Designing a helical minibinder against a Venturia ergosterol biosynthesis protein

The site on this ergosterol biosynthesis protein from Venturia posed a problem of mixed chemistry. Its helices displayed a long run of alanine, isoleucine, leucine, valine and proline, which offered little to hydrogen bond with, alongside histidine, aspartate and arginine, which are costly to bury without a polar partner. A binder had to accommodate both.

Target sequence: MSAPLLFKIASAINAISIPGHLVMGLNKVYPSLRLLGDEKHAGALAGARNSWDNVHVLLLVNAILNYQWSQIGGPRTQGEKIIVLAMFLAGLPSSFRYFKAKEYGGVGPMLIAPASTLIGMLMSN

Starting binder, a 67-residue minibinder with three helices: MLTQEMLQEVLEKYFAAKAAADKAYDNPDDPELRKEFTDKLKEHVKALNRVFEKLLPPEIVKIMMSS

Here is the predicted structure of the unmutated complex.
Amino acid sequence: MSAPLLFKIASAINAISIPGHLVMGLNKVYPSLRLLGDEKHAGALAGARNSWDNVHVLLLVNAILNYQWSQIGGPRTQGEKIIVLAMFLAGLPSSFRYFKAKEYGGVGPMLIAPASTLIGMLMSN
Amino acid sequence: MLTQEMLQEVLEKYFAAKAAADKAYDNPDDPELRKEFTDKLKEHVKALNRVFEKLLPPEIVKIMMSS
């Protein structure tokens, strides 16, 4: 398993998670958020919907970054290395929450992809 | 290996699927809007699969698509 392949795997997991995230949104998340449709909860609904939808951007950014890292041999700058570490660390509690909720598809982009990126980075140092 | 045209297609199909998802969310009782989302999503996935076929070893692509 080479570092370029690990970055490509991370890129692919992030990218395929975009349509999966859209499906989960429409099938599970959005209907449940609609139950908060009272005006008293408008701020929480907006926050939750915005957070859900902004994850599509995060998945896209991570897919692009990992693709680029697969082409150049890994993260180059300290800022990029901080991004890799931050995504891995933030992904741990997110993955545990998805696992506990039996939403196992969330473990891919939240744990497997960031772990693949991190291992690829460590191999390229 | 990736062309600008391939990336542009992935993005266009994403935005089409996202817009269709938003419409389906705003009109939850309209099955036609849900079907439109499904159709746009399929086109987005097809665009992604073309990218995956260029980037990954064939055996990895087969595993990912056979789930």
């Amino acid at each position: 398993m080479s570092a370029p392949l690990l970055f490509k795997i991370a890129s692919a997991i992030n990218a395929i998670s975009i349509p999966g995230h859209l499906v989960m949104g429409l099938n599970k998340v959005y209907p449940s958020l609609r139950l908060l449709g009272d005006e008293k909860h408008a701020g929480a609904l907006a926050g939750a919907r915005n957070s859900w939808d902004n994850v599509h951007v995060l998945l896209l950014v991570n897919a692009i970054l990992n693709y680029q890292w697969s082409q150049i041999g890994g993260p180059r700058t300290q800022g990029e290395k901080i991004i890799v570490l931050a995504m891995f660390l933030a992904g741990l509690p997110s993955s545990f929450r998805y696992f506990k909720a039996k939403e196992y598809g969330g473990v891919g982009p939240m744990l497997i992809a960031p772990a693949s990126t991190l291992i690829g980075m460590l191999m390229s140092n | 290996m990736l062309t600008q045209e391939m990336l542009q297609e992935v993005l266009e199909k994403y935005f089409a699927a996202k817009a269709a998802a938003d419409k389906a969310y705003d009109n939850p009782d309209d099955p036609e809007l849900r079907k439109e989302f499904t159709d746009k999503l399929k086109e987005h996935v097809k665009a992604l699969n073309r990218v995956f076929e260029k980037l990954l070893p064939p055996e990895i692509v087969k595993i990912m698509m056979s789930s």

All structures and binding outcomes described here came from calculation, and none was measured. Each design was made from, and compared with, the best one so far, called the incumbent.

The first design swapped serine 66 to glutamate, and predicted binding was essentially unchanged. Neither side chain at this position in the binder's third helix kept in contact with the target, so the new charge had no evident partner. The starting binder remained the incumbent.

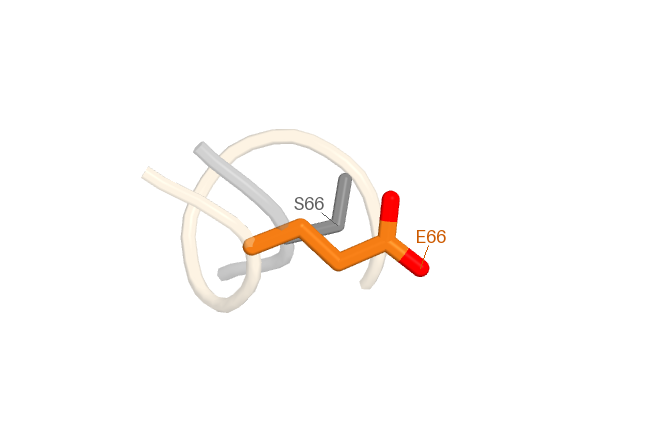
Serine 66 to glutamate, with the old side chain gray and the new one orange; target residues, blue in these close-ups, are too distant to appear here. The close-ups each come from a single predicted structure, whose polar contacts are dashed; some don't hold up in repeat predictions, and the text doesn't count them.

Swapping leucine 48 to glutamate left predicted affinity about level. In the binder's second helix, Leu48 had rested against the target's Ala15, Ile16 and Pro19, whereas glutamate retained only Ala15. A charge beside such a nonpolar patch would ordinarily be costly, and the contacts did not explain why it was tolerated. The swap was not kept.

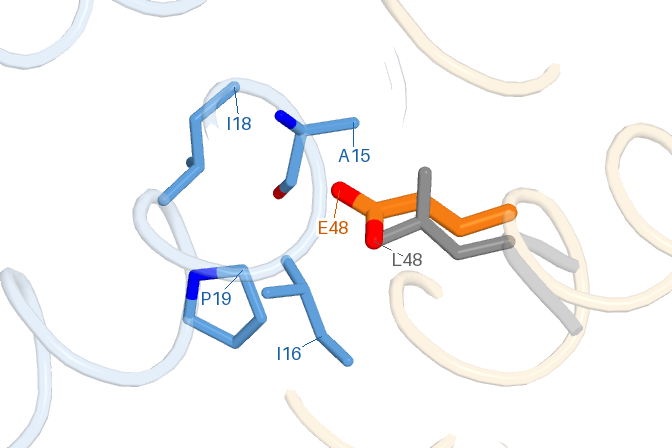
Leucine 48 to glutamate, with the target's Ala15, Ile16, Ile18 and Pro19.

With alanine 47 changed to valine, the modelled interface improved. Neither residue made a lasting contact from this second-helix position. Elsewhere, the binder's Leu7 picked up the target's Ile64, while its Leu48 and Phe52 let go of the target's Ile16. The larger side chain may have shifted how the helices sat, though the contacts gave no clear cause. This design became the incumbent.

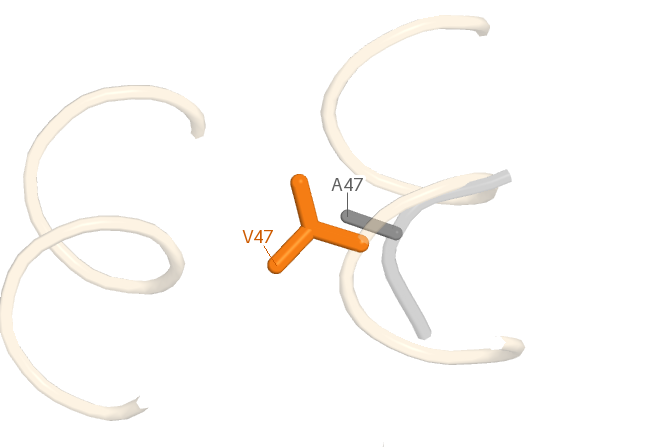
Valine replacing alanine 47, with no target residue near enough to draw.

Alanine 24 to leucine, together with leucine 41 to phenylalanine, gave weaker predicted binding. In the first helix, Leu24 met the target's Leu26 just as alanine had. In the second, Phe41 kept the target's Pro19 but traded Leu22 for Val23. The binder's Tyr14 also lost the target's Leu22, and the binder's Arg34 lost both Leu26 and a hydrogen bond to Asn27 on the target. Added bulk may have disturbed a close fit, but neither swap could be blamed alone, and both were dropped.

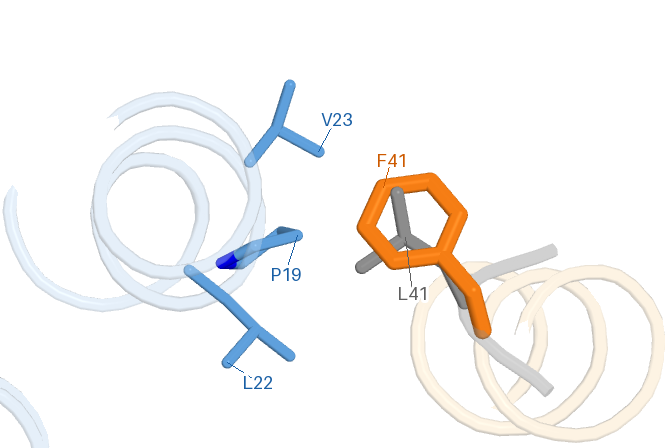
Leucine 41 to phenylalanine, beside the target's Pro19, Leu22 and Val23.

The pairing of alanine 17 to isoleucine with leucine 48 to phenylalanine was disfavored by the calculation. Ile17, in the first helix, pressed against the target's Leu22, which alanine had only grazed. Phe48 kept the target's Ala15 and left Pro19 for Ile18 and Leu60. Meanwhile the binder's Tyr14 and Leu41 both lost Leu22, and Tyr14 lost a hydrogen bond to the target's His56. The new nonpolar contacts seemed to have come at the expense of established ones, and the incumbent stood.

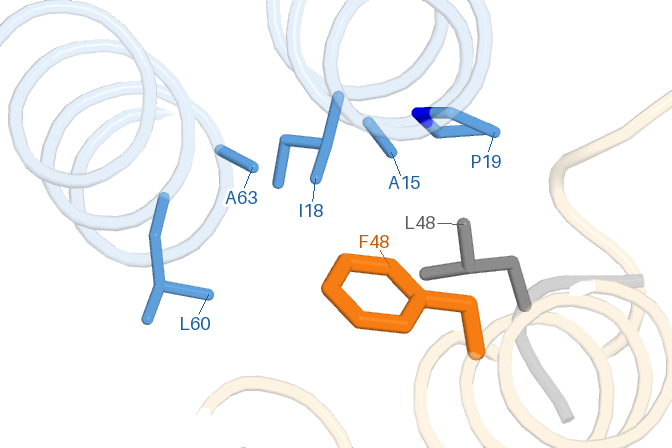
Leucine 48 to phenylalanine, among the target's Ala15, Ile18, Pro19, Leu60 and Ala63.

Predicted affinity decreased when aspartate 22 was swapped to serine. From the binder's first helix, Asp22 had formed a salt bridge with the target's Arg49 while lying near the like-charged target Asp53. Short, neutral serine engaged neither. The salt bridge was probably worth more than the repulsion cost, although a few contacts elsewhere also lapsed. Aspartate stayed.

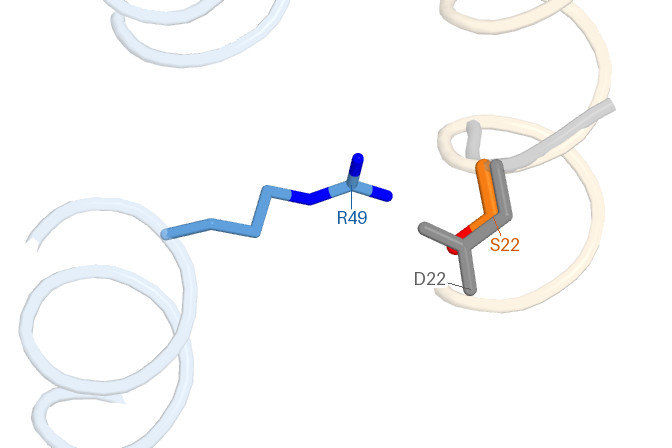
Aspartate 22 to serine, with the target's Arg49.

Changing leucine 56 to phenylalanine brought a predicted gain. In the loop after the binder's second helix, leucine had reached only the target's Lys8. The ring kept that contact and extended to the target's Ser11, Ala12 and Tyr67, and the binder's Phe52 recovered the target's Ile16. Small residues such as serine and alanine leave room on a helix surface, which a broad aromatic side chain plausibly filled. Phe56 joined Val47 in the new incumbent.

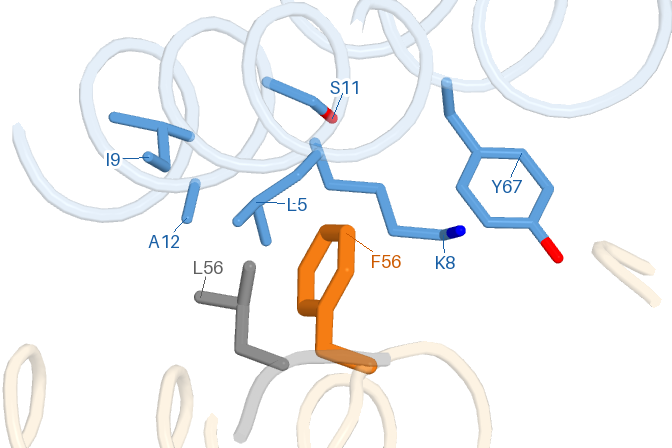
Leucine 56 to phenylalanine, with target residues including Lys8, Ser11, Ala12 and Tyr67.

The next design swapped phenylalanine 37 to histidine and leucine 41 to tyrosine, and the modelled interface deteriorated. Both positions lay on the second helix. His37 still met the target's Val23 and Leu26 but no longer Leu22, and Tyr41, like phenylalanine before it, kept Pro19 while exchanging Leu22 for Val23. The binder's Tyr14 lost Leu22 too, though its Ala21 moved into contact. More polar rings may have suited this aliphatic patch poorly, but their separate effects were unknown. Neither was retained.

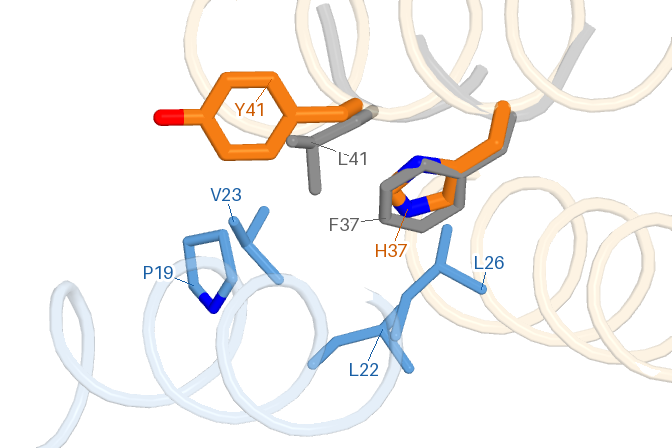
Phenylalanine 37 to histidine and leucine 41 to tyrosine, facing the target's Pro19, Leu22, Val23 and Leu26.

Glutamate 36 to asparagine made no appreciable difference to predicted binding. This second-helix position had no persistent target contact with or without its charge, and the incumbent was left as it was.

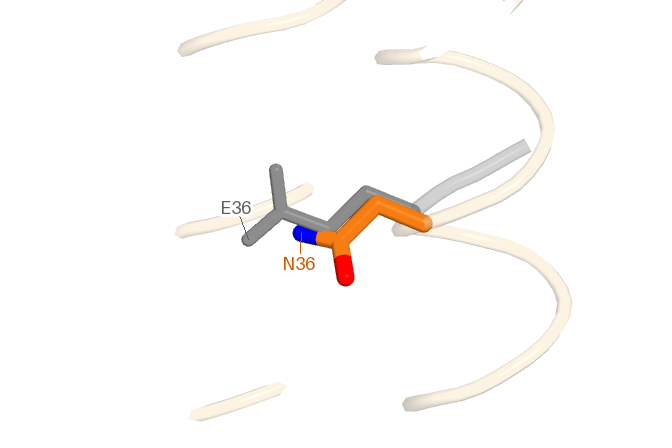
Asparagine replacing glutamate 36, with no target residue in drawing range.

Histidine 44 to phenylalanine, combined with leucine 55 to lysine, made predicted binding stronger. In the second helix, His44 had touched the target's Pro19, and Phe44 added the target's Ile18, a natural partner for a nonpolar ring. In the loop, Lys55 gave up leucine's contact with the target's Tyr67. The binder's Phe52 moved from Ala15 and Ile16 to Ala63, Ile64 and Tyr67 on the target. Either the new ring or this rearrangement could have been responsible, and both swaps were carried forward.

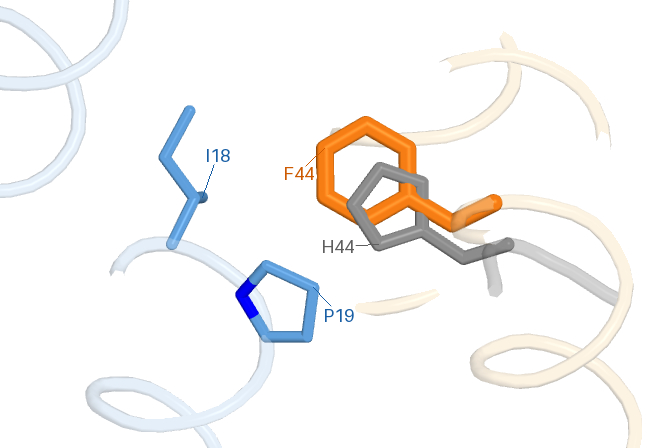
Histidine 44 to phenylalanine, against the target's Ile18 and Pro19.

Swapping aspartate 26 to glutamate was neutral in the calculation. At the end of the binder's first helix, aspartate had just brushed the target's Arg34, and the longer acid formed no stable contact despite the opposite charge nearby. The incumbent kept Asp26.

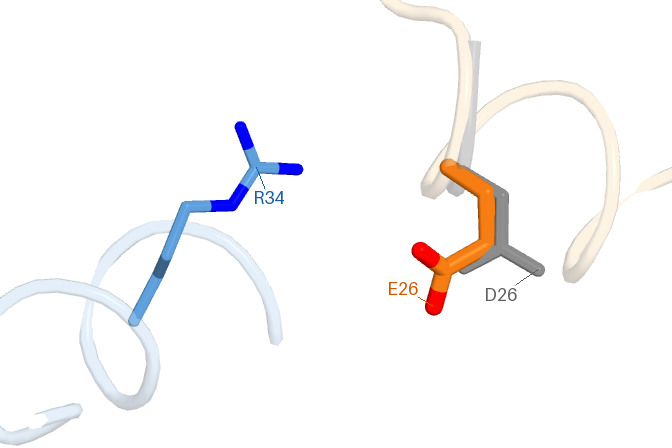
Aspartate 26 to glutamate, near the target's Arg34.

A design combining leucine 2 to isoleucine, aspartate 22 to glutamate and lysine 54 to isoleucine increased predicted affinity. Near the binder's amino terminus, Ile2 held the same target residues as leucine, Ile64 and Tyr67. Glu22 preserved the salt bridge to the target's Arg49, while coming near Asp53. In the loop, Ile54 stayed on the target's Ala12 but gave up lysine's hydrogen bond to the backbone of the target's Lys8. A nonpolar neighbor may have suited Ala12 better, but these modest contact changes singled out no swap. All three entered the incumbent.

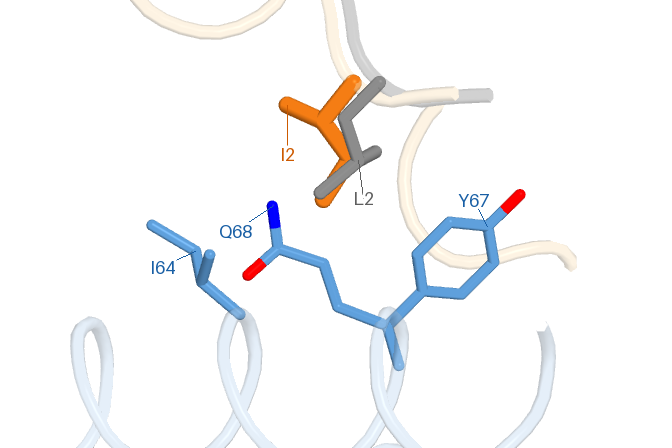
Leucine 2 to isoleucine, with the target's Ile64, Tyr67 and Gln68.

Tyrosine 14 to valine with valine 45 to arginine produced a large predicted loss. From the first helix, Tyr14 had lain against the target's Ile18, Leu22 and His56 and hydrogen bonded to that histidine, whereas valine scarcely reached Ile18. In the second helix, Arg45 kept the target's Pro19 but lost Ile16. Removing a well-seated ring and placing a charge by nonpolar residues could each have contributed. The pair was discarded.

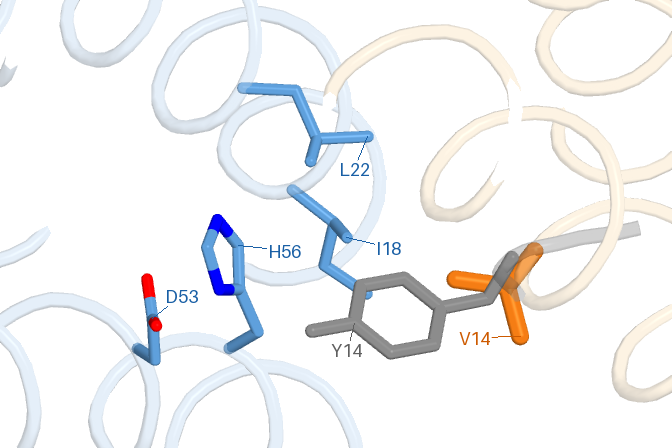
Tyrosine 14 to valine, with the target's Ile18, Leu22, Asp53 and His56.

Predicted binding weakened with lysine 18 changed to arginine and methionine 65 to phenylalanine. Arg18, in the first helix, maintained the salt bridge to the target's Asp53 but lost lysine's contact with Leu22. Phe65, in the third helix, left the target's Val23 for Ile16, Pro19 and Gly20, while the binder's Ile60 lost Ile16. The ring may have competed for surface already covered, or the lysine chain may have fitted better. The incumbent was unchanged.

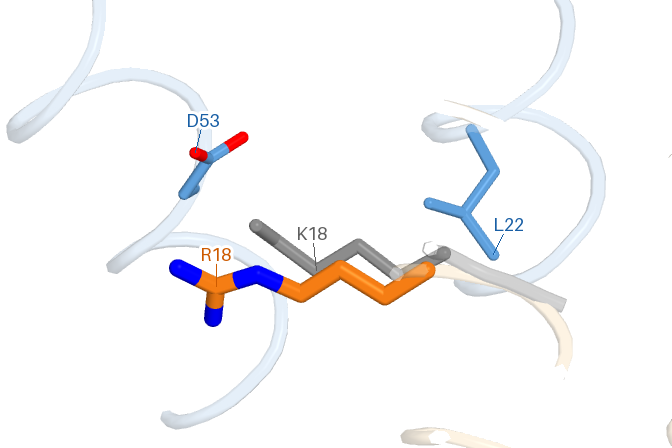
Lysine 18 to arginine, with the target's Leu22 and Asp53.

Tyrosine 14 to serine, made alone, sharply decreased predicted affinity. Serine still hydrogen bonded to the target's His56, but the ring's nonpolar contacts with Ile18, Leu22 and His56 disappeared. This isolated the importance of position 14 and suggested that a hydroxyl could not stand in for the surface tyrosine covered, a reading consistent with the valine design. Tyr14 stayed.

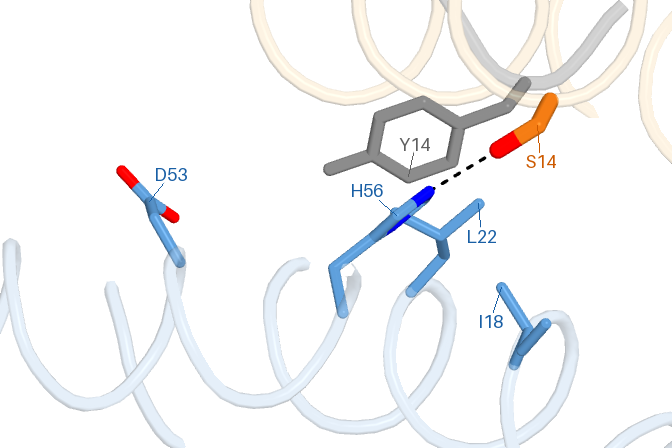
Tyrosine 14 to serine, facing the target's Ile18, Leu22, Asp53 and His56.

Aspartate 26 to glutamate was tried again on the newer incumbent, and the modelled interface neither improved nor deteriorated appreciably. This time both acids skimmed the target's Arg34 without forming a salt bridge. The swap was again set aside.

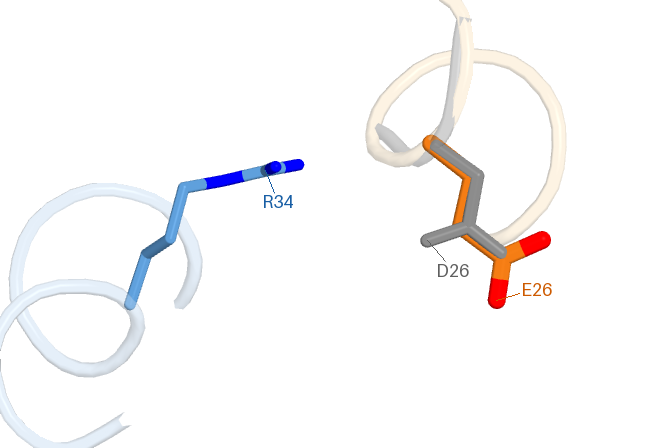
Glutamate in place of aspartate 26, beside the target's Arg34.

Isoleucine 2 to leucine, tyrosine 14 to histidine and phenylalanine 37 to tryptophan were together strongly disfavored by the calculation. Leu2 kept the target's Ile64 and Tyr67. His14 still touched the target's His56 but lost the hydrogen bond, along with Ile18 and Leu22. Trp37 held the target's Val23 and Leu26 but lost Leu22, and the binder's Lys18 lost its salt bridge to the target's Asp53. Given the serine result, position 14 was the likeliest cause, though the other swaps could not be cleared. None was kept.

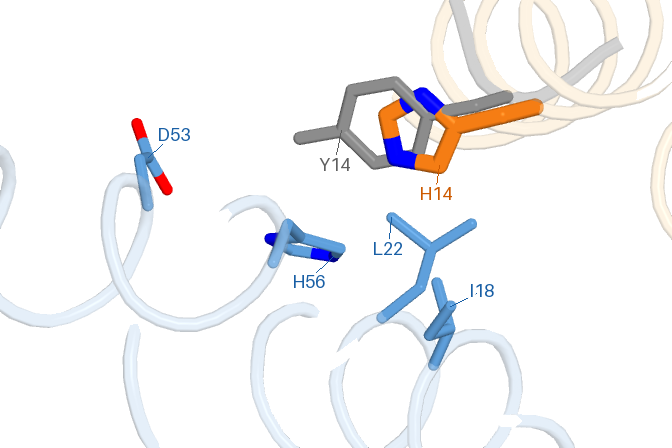
Tyrosine 14 to histidine, with the target's Ile18, Leu22, Asp53 and His56.

The best design overall was therefore the incumbent carrying Ile2, Glu22, Phe44, Val47, Ile54, Lys55 and Phe56. Its predicted binding was far stronger than that of the starting binder, and its interface was modelled with confidence.

Final binder sequence: MITQEMLQEVLEKYFAAKAAAEKAYDNPDDPELRKEFTDKLKEFVKVLNRVFEIKFPPEIVKIMMSS

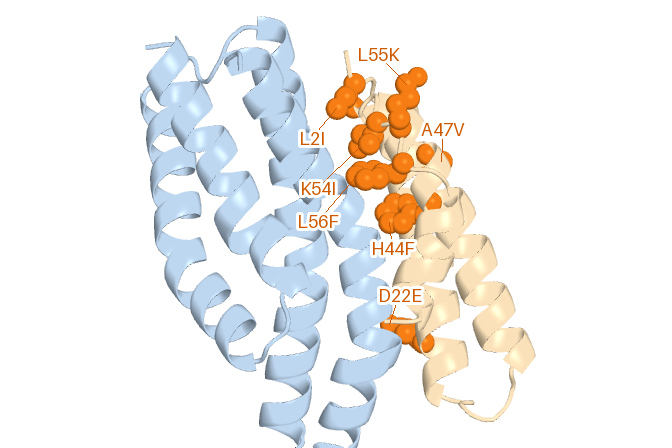
The whole final complex, with the target pale blue, the binder pale orange and side chains that differ from the start as orange spheres.

For this target, the predictions favored above all a tyrosine at binder position 14, covering the target's Ile18 and Leu22 and hydrogen bonding to His56. They also favored continuous nonpolar cover from the binder's Phe37, Leu41, Phe44 and Val45 over the target's stretch from Ile16 to Leu26. The binder's Ile2 and Phe52 covered the target's Ile64 and Tyr67. Phenylalanine was preferred to leucine at binder position 56, although in the final model it lay on the target's Ile16, away from its earlier partners. Valine was preferred at 47 for reasons that remained unclear.

At the charged patch, the favored designs had an acid at binder position 22 for the target's Arg49 and a lysine at 18 for its Asp53. The predictions argued against shrinking Tyr14 or removing that acid and, less firmly because the swaps came in groups, against rings at 41, 48 or 65 and replacements for Phe37. Extra contacts were no guarantee of a predicted gain, especially when Tyr14 was drawn off the target's Leu22, and the swaps tried at binder positions 26, 36 and 66 offered nothing.